Reading an antibody interface on the brevican Link domain

The surface this antibody Fv covers on the Link domain of human brevican core protein has three parts: a helix, a patch of strands, and the loops around them. It mixes aromatic and aliphatic side chains with charged groups and exposed backbone.

The target sequence is: VVFLYREGSARYAFSFSGAQEACARIGAHIATPEQLYAAYLGGYEQCDAGWLSDQTVRYPIQTPREACYGDMDGFPGVRNYGVVDPDDLYDVYCYA

The starting design is: VH: EVTLKESGPALVKPTQTLTLTCTFSGFSLSTSGVKVGWIRQPPGKALEWLANIDGHDNKNYNPSLKNRLTISKDTSKNQVVLTMTNMDPVDTATYYCARNLYGIFDVWGQGTMVTVSS VL: DIQMTQSPSSLSASVGDRVTITCLASEDIFFELAWYQQKPGKAPKLLIYAADYLASGVPSRFSGSGSGTDYTLTISSLQPEDFATYYCQQSFYIPLTFGGGTKVEIK

In silico complex, binder last:
């Protein structure tokens, strides 16, 4: 199962390497893009940018809304920021 | 209202460095998920993605050309600049800049033809 | 890198015909597929994103479908202004990659 992970209440607290370690600390693995998209297709919705195993940052939107980057013409989908600087800070998607 | 326009030389000699500027209006690179990308098309051939840049200076390059490409931005001028080194006649193409929203090129510039010949 | 293979590479059709163009990805791209129309001397224009969502201002005779590795663009009743080259593009993987194009010509 894919889930968004934070330690404590801090949003966007992990570098890429920190994200991999964070998932490992709880007995999980950083999710792959394929795992996140499968969860999205099954209805998963999370308005938080998170690291995936390919060093991309993405998040799944079922209900487009302003707070989660505009509506993209009302289109749901997984928002993909592409490959980002590994030292930038985001949440992480873990797979267990 | 979203527009992008490419500028740069029409003719470049082999081995020279090509510098192309994309000037855009009607949107901000600071908007989440927004990128400007470069795509080229040799005459009569398919489109080839070159590079993207976002407002946080995250850069992604086509790996087949990575050692030849540099992308940069000047947000105060609404400009994105592509530099391509060691030009060769096979690099003759129309070069486009386009707005990219989460991987989708939704608005394109008109393109600029660059011919590489001696 | 993900290869996108379009077929046919060209086709001839008459006004009013139903036209179907296919795009095959070398791996599952999870519906992250766009279609573009390009007329001679012009920049590409976005038609379809996310496999089946019609871009703003695009006529309803255009539709997209497919899943996994196999995707299809359909023009239900070809119009004179639809004679163009069509490209697919995947956005699931980096680098972004385009298909080779399908030229739709007047018969």
């Amino acid at each position: 199962v894919v889930f968004l992970y934070r330690e404590g209440s801090a949003r966007y607290a992990f570098s890429f390497s920190g994200a991999q370690e964070a998932c490992a600390r709880i007995g999980a693995h950083i999710a792959t893009p394929e795992q996140l998209y499968a969860a999205y297709l099954g209805g998963y919705e999370q308005c938080d940018a998170g690291w995936l195993s390919d060093q991309t940052v993405r998040y799944p939107i079922q209900t487009p809304r302003e707070a989660c980057y505009g509506d993209m013409d009302g289109f749901p989908g997984v928002r993909n920021y592409g490959v980002v600087d590994p030292d930038d800070l985001y949440d992480v998607y873990c797979y267990a | 209202e979203v527009t992008l326009k490419e500028s740069g030389p029409a003719l470049v000699k082999p081995t020279q460095t090509l510098t192309l500027t994309c000037t855009f209006s009607g949107f901000s690179l600071s908007t989440s998920g927004v990128k400007v990308g470069w795509i080229r098309q040799p005459p009569g051939k398919a489109l080839e993605w070159l590079a993207n840049i976002d407002g946080h200076d995250n850069k992604n390059y086509n790996p087949s050309l990575k050692n030849r490409l540099t992308i940069s931005k000047d947000t105060s001028k609404n400009q994105v600049v592509l530099t391509m080194t060691n030009m060769d006649p096979v690099d003759t193409a129309t070069y486009y800049c386009a707005r990219n929203l989460y991987g989708i090129f939704d608005v394109w510039g008109q393109g600029t033809m660059v011919t590489v010949s001696s | 890198d993900i290869q996108m293979t379009q077929s046919p590479s060209s086709l001839s059709a008459s006004v009013g015909d139903r036209v179907t163009i296919t795009c095959l990805a070398s791996e599952d791209i999870f519906f992250e597929l766009a279609w573009y129309q390009q007329k001679p001397g012009k920049a590409p224009k976005l038609l379809i994103y996310a496999a089946d969502y019609l871009a703003s201002g695009v006529p309803s005779r255009f539709s997209g479908s497919g899943s996994g590795t196999d995707y299809t663009l359909t023009i239900s009743s070809l119009q004179p202004e639809d004679f163009a080259t069509y490209y697919c593009q995947q956005s699931f993987y980096i680098p972004l990659t385009f298909g080779g194009g399908t030229k739709v010509e007047i018969k």

Every structure and binding outcome here comes from computation, and nothing has been measured. Numbering runs sequentially along each chain, without an antibody scheme. Binder residues carry the label VH or VL, and unlabelled residues belong to the target.

At the outset, VL covers the helix at Pro33, Glu34, Tyr37 and Leu41, along with loop residues Phe75 and Pro76. VH covers the strand from Arg79 to Tyr81 and the loops at Tyr69, Met72 and Val83 to Asp85. Each step is built on the running best, initially the starting design, and compared with it.

Does combining VH Val34 to Phe, VH Tyr102 to Val and VL Phe92 to Ala help or hurt?

Prediction: It hurts. VH Tyr102, in CDR-H3, lies against Met72, Arg79, Asn80 and Tyr81, and VL Phe92, in CDR-L3, against Pro33, Glu34 and Tyr37. VH Val34 has no stable contact. The variant cannot be placed reliably. Losing two rings plausibly costs packing, but no single mutation can be blamed.

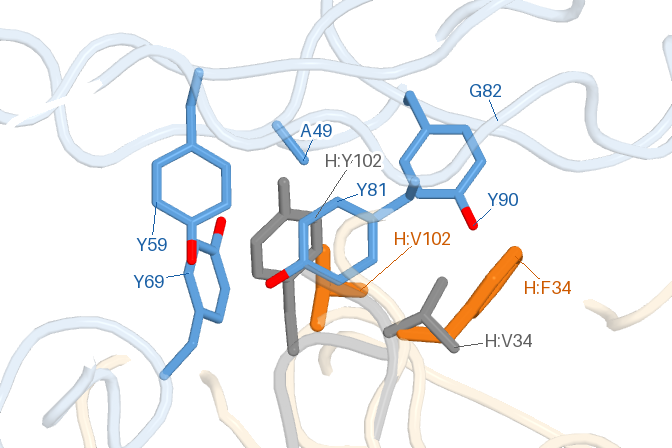
VH Tyr102 to Val and VH Val34 to Phe near Tyr69 and Tyr81, with the old binder overlaid on the new pose, old side chains gray, new ones orange and target residues blue. Throughout, dashed lines are the polar contacts of just the one model drawn; the text counts only contacts that most of the models share.

Does a variant with VH Asn60 to Met, VL Ala50 to Tyr and VL Tyr53 to Phe gain or lose affinity?

Prediction: Neither; affinity is roughly conserved. In CDR-H2, VH Met60 trades a hydrogen bond to the Val83 backbone for contact with Gly82. In CDR-L2, VL Tyr50 newly reaches Gly77, while VL Phe53 keeps Phe75 but releases Pro76. Gains and losses may cancel, and the running best stands.

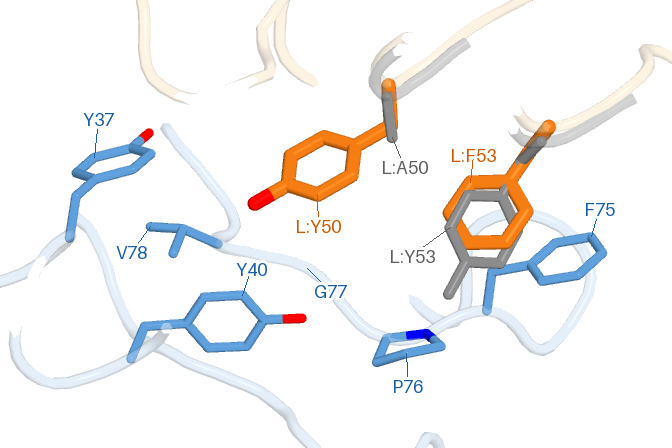
VL Tyr53 to Phe and VL Ala50 to Tyr beside Phe75, Pro76 and Gly77.

Is VH Ser32 to Val a neutral change for binding?

Prediction: Yes, about neutral, and it is not kept. This CDR-H1 serine touches Tyr69 and hydrogen-bonds to Tyr81. Valine rests against both and bonds to Tyr69 through its own backbone, suggesting that the hydroxyl is replaceable.

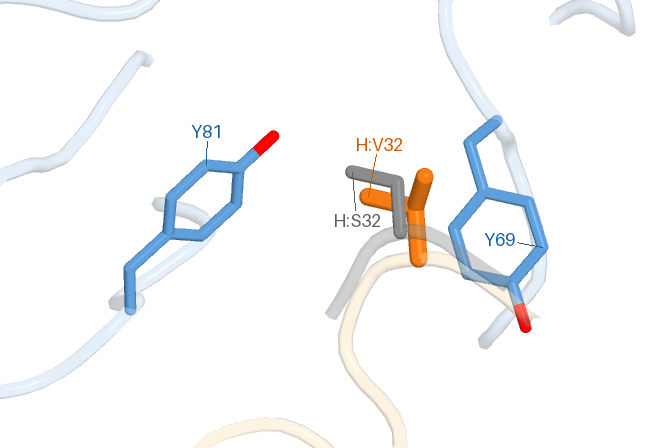
VH Ser32 to Val with Tyr69 and Tyr81.

Is binding diminished by VH Leu101 to His?

Prediction: Yes, probably, so leucine stays. This CDR-H3 residue only grazes Met72, and the variant's placement is uncertain. A polar ring may suit methionine less well, but so faint a contact explains little.

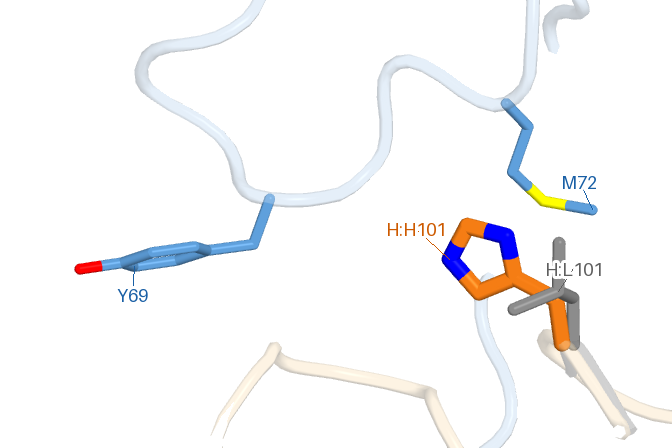
VH Leu101 to His near Tyr69 and Met72.

Does the VH Lys35 to Leu variant lose affinity?

Prediction: Yes, it loses affinity. The CDR-H1 lysine lies against Tyr81, and with leucine no dependable complex emerges. A shorter, branched side chain without an amine may lack the reach or polarity this strand calls for.

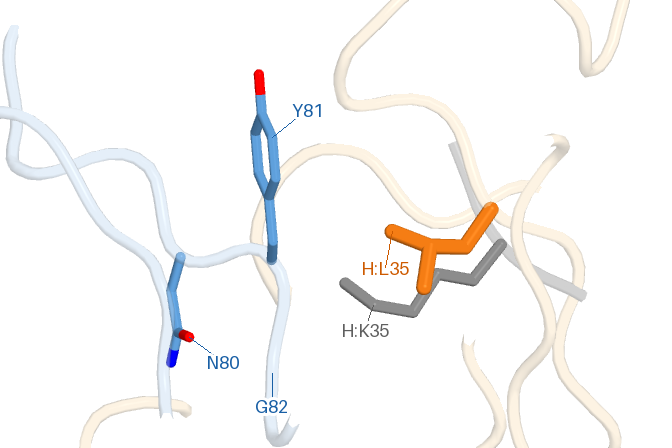
VH Lys35 to Leu beside Asn80, Tyr81 and Gly82.

Does VH Asn60 to Tyr help or hurt?

Prediction: It hurts. Asparagine touches Val83 and hydrogen-bonds to its backbone, whereas the tyrosine's contacts cannot be assigned with confidence. A rigid ring may be too bulky so near the target's main chain.

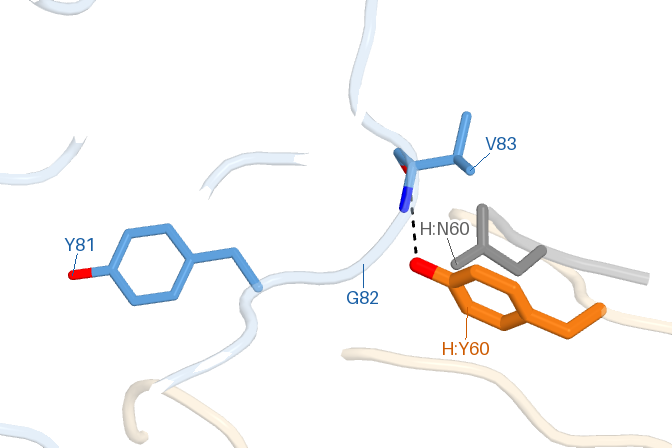
VH Asn60 to Tyr near Tyr81, Gly82 and Val83.

Is affinity gained or lost with VH Ser32 to Pro, VH His56 to Lys and VL Ser91 to Asp?

Prediction: It is gained, and all three mutations enter the running best. VH Pro32 gives up the hydrogen bond to Tyr81 but nestles against both Tyr69 and Tyr81. VH Lys56, in CDR-H2, hydrogen-bonds to Tyr90, where histidine had no regular partner. VL Asp91, in CDR-L3, bonds through its backbone to Asn80, which serine only brushed. Any of these could contribute.

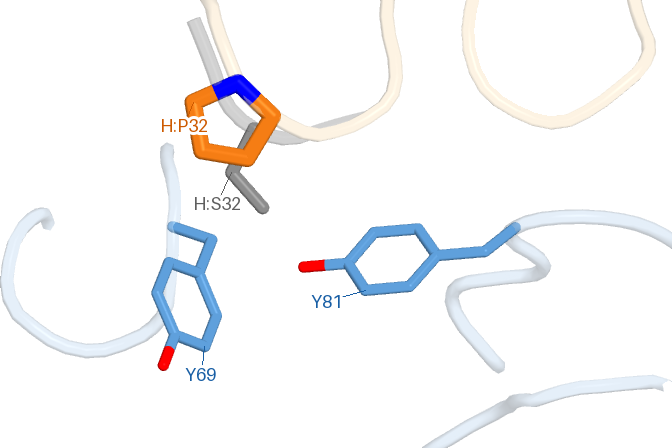
VH Ser32 to Pro with Tyr69 and Tyr81.

Is pairing VH Lys35 to Leu with VH Tyr102 to Glu neutral for binding?

Prediction: No, it is strongly detrimental. In the running best, VH Lys35 hydrogen-bonds to the Tyr81 backbone, while VH Tyr102 bonds to the Tyr69 backbone and contacts Met72, Arg79 and Tyr81. The variant has no trustworthy pose. Leucine's side chain cannot donate a hydrogen bond, and glutamate is presumably a poor substitute for a broad ring, even near an arginine.

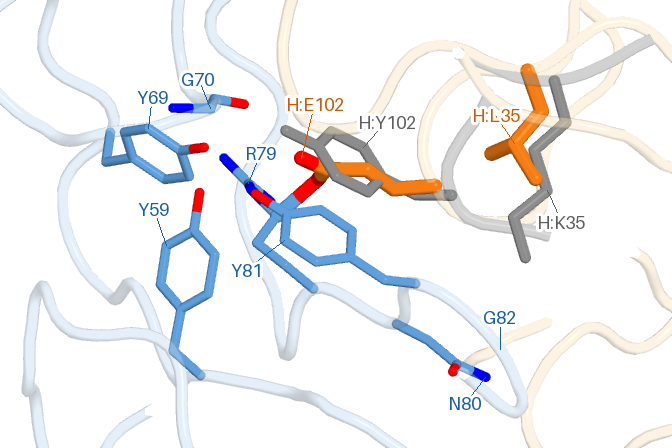
VH Tyr102 to Glu and VH Lys35 to Leu among Tyr69, Arg79, Asn80 and Tyr81.

Is binding diminished by VL Tyr49 to Val together with VL Phe92 to Glu?

Prediction: Yes, greatly. The framework residue VL Tyr49 covers Met72 and Phe75, while VL Phe92 sits on the helix and bonds through its backbone to Arg58. The new contacts are uncertain. Both mutations remove aromatic surface, and the added acid may repel Glu34, but their effects cannot be separated.

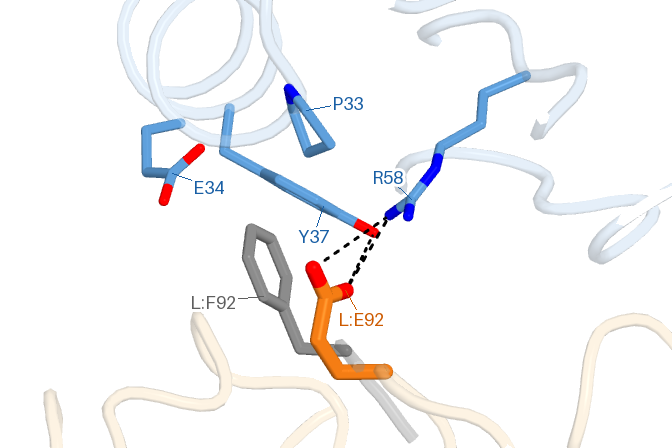
VL Phe92 to Glu with Pro33, Glu34, Tyr37 and Arg58.

Does a variant with VH Lys35 to Thr, VH Tyr102 to Gly and VL Ile94 to Val lose affinity?

Prediction: Yes, a great deal, and no convincing complex is modelled. The side chains that bond to the Tyr81 and Tyr69 backbones are gone, and glycine may also loosen CDR-H3. VL Ile94, in CDR-L3, only skims Val83, so it seems the least likely cause.

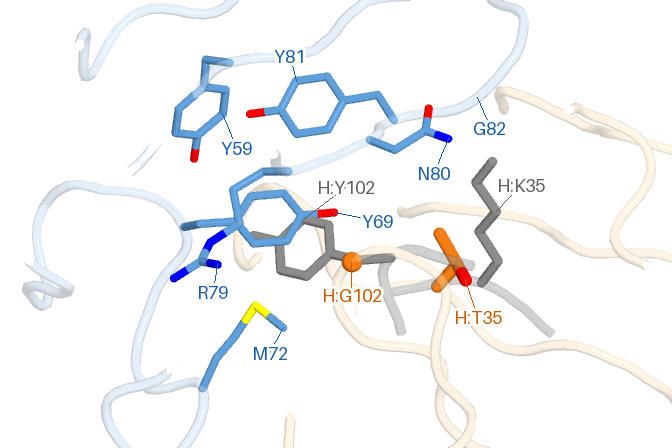
VH Tyr102 to Gly and VH Lys35 to Thr among Tyr69, Met72, Arg79 and Tyr81.

Does VL Tyr53 to Ile help or hurt?

Prediction: Neither, and tyrosine stays. Like phenylalanine earlier, isoleucine holds Phe75 and lets go of Pro76. Some contacts elsewhere also lapse without evident cost. A sizeable hydrophobic side chain against Phe75 may be enough here.

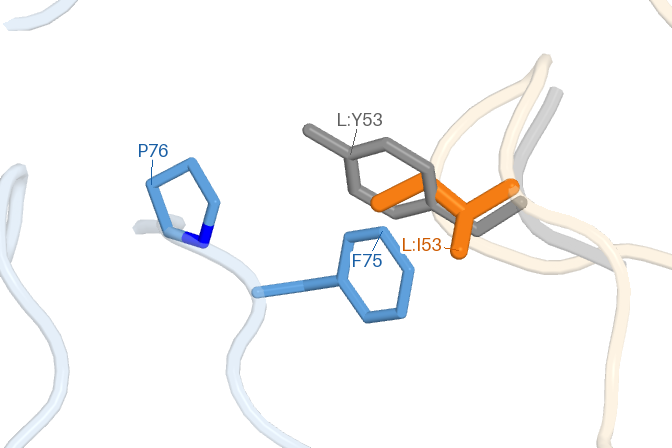
VL Tyr53 to Ile beside Phe75 and Pro76.

Does the VH Asn60 to Glu variant gain or lose affinity?

Prediction: It gains affinity and becomes the running best. Both side chains hydrogen-bond to the Val83 backbone, and the bond from VL Asp91 to Asn80 disappears, so the contacts do not explain the gain. Possibly a carboxylate accepts a backbone hydrogen bond more strongly than an amide does.

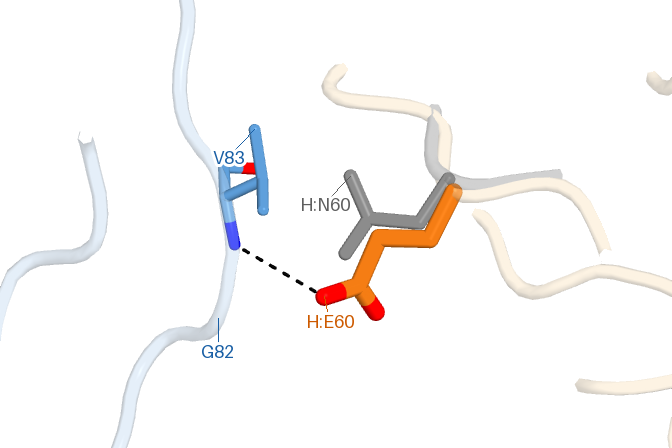
VH Asn60 to Glu beside Gly82 and Val83.

Is VH Lys35 to Asn with VL Tyr53 to Val a neutral change?

Prediction: No, it is highly detrimental. The lysine bonds to the Tyr81 backbone, and the tyrosine covers Phase-matched loop neighbours Phe75 and Pro76, now also bonding to the Pro76 backbone. The variant's pose is unresolved. Earlier tolerance at VL position 53 points toward the lost lysine, although valine may add to the cost.

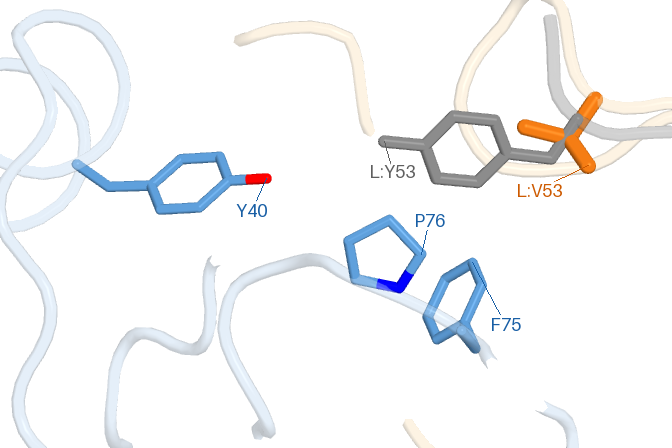
VL Tyr53 to Val near Tyr40, Phe75 and Pro76.

Is binding diminished by VH Gly103 to Gln with VL Tyr93 to Leu?

Prediction: No; it is greatly enhanced, and both mutations join the running best. In CDR-H3, VH Gln103 reaches Asn80, where glycine made no lasting contact. In CDR-L3, VL Leu93 exchanges a hydrogen bond to Glu34 for nonpolar contact with Pro33. VH Glu60 also settles against Gly82 and Val83, while VH Lys56 loses its bond to Tyr90. Closer packing on both strand and helix is a plausible reason, with neither mutation isolated.

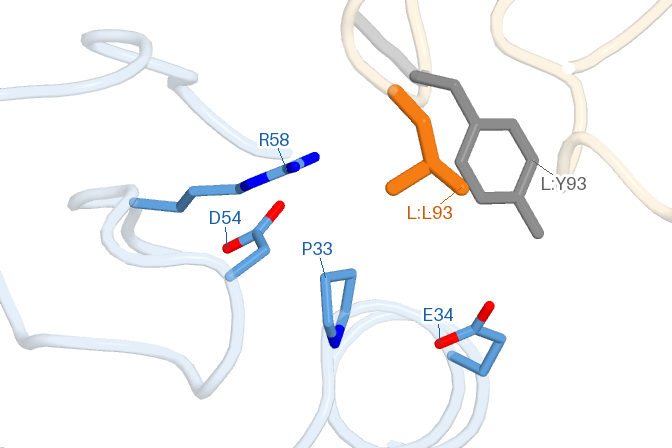
VL Tyr93 to Leu with Pro33, Glu34, Asp54 and Arg58.

Does a variant with VH Glu60 to Asn, VH Gln103 to Phe and VL Asp91 to Ser lose affinity?

Prediction: Yes, it loses affinity and is set aside. VH Asn60 keeps the Val83 bond but loses Gly82, VH Phe103 touches Gly82 as well as Asn80, and VL Ser91 grazes Asn80 just as aspartate does. The earlier preference for glutamate at VH position 60 may account for part of the drop.

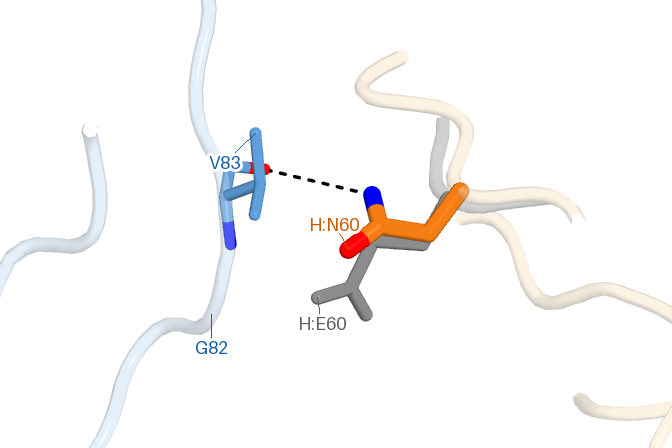
VH Glu60 to Asn beside Gly82 and Val83.

The best design overall is: VH: EVTLKESGPALVKPTQTLTLTCTFSGFSLSTPGVKVGWIRQPPGKALEWLANIDGKDNKEYNPSLKNRLTISKDTSKNQVVLTMTNMDPVDTATYYCARNLYQIFDVWGQGTMVTVSS VL: DIQMTQSPSSLSASVGDRVTITCLASEDIFFELAWYQQKPGKAPKLLIYAADYLASGVPSRFSGSGSGTDYTLTISSLQPEDFATYYCQQDFLIPLTFGGGTKVEIK

It carries VH Ser32 to Pro, VH His56 to Lys, VH Asn60 to Glu, VH Gly103 to Gln, VL Ser91 to Asp and VL Tyr93 to Leu. Its interface is modelled with confidence, and it is predicted to bind far better than the starting design.

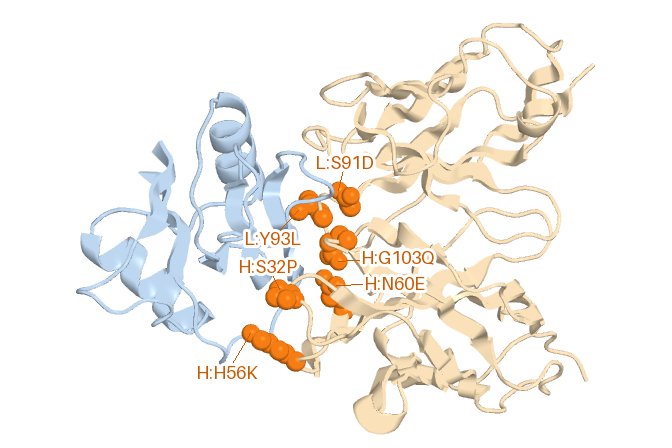
The final complex, with the target pale blue, the binder pale orange and side chains that differ from the start as orange spheres.

What, then, does this target want? Along the strand and its loops, the predictions favor side chains that hydrogen-bond to exposed backbone: VH Lys35 at Tyr81, VH Glu60 at Val83, and VH Tyr102 at Tyr69, its ring also spanning Met72 and Arg79 to Tyr81. On the helix they favor hydrophobic cover from VL Phe92 and VL Leu93, the latter supported only jointly with VH Gln103 against Asn80. There is more freedom at VH position 32, where several compact residues fit, and at VL position 53, where tyrosine, phenylalanine or isoleucine can meet Phe75.

The predictions argue against replacing VH Lys35, putting tyrosine at VH position 60 and, less certainly, putting histidine at VH position 101. They also disfavor small or acidic replacements for VH Tyr102 and VL Phe92, though that evidence comes entirely from combined mutations.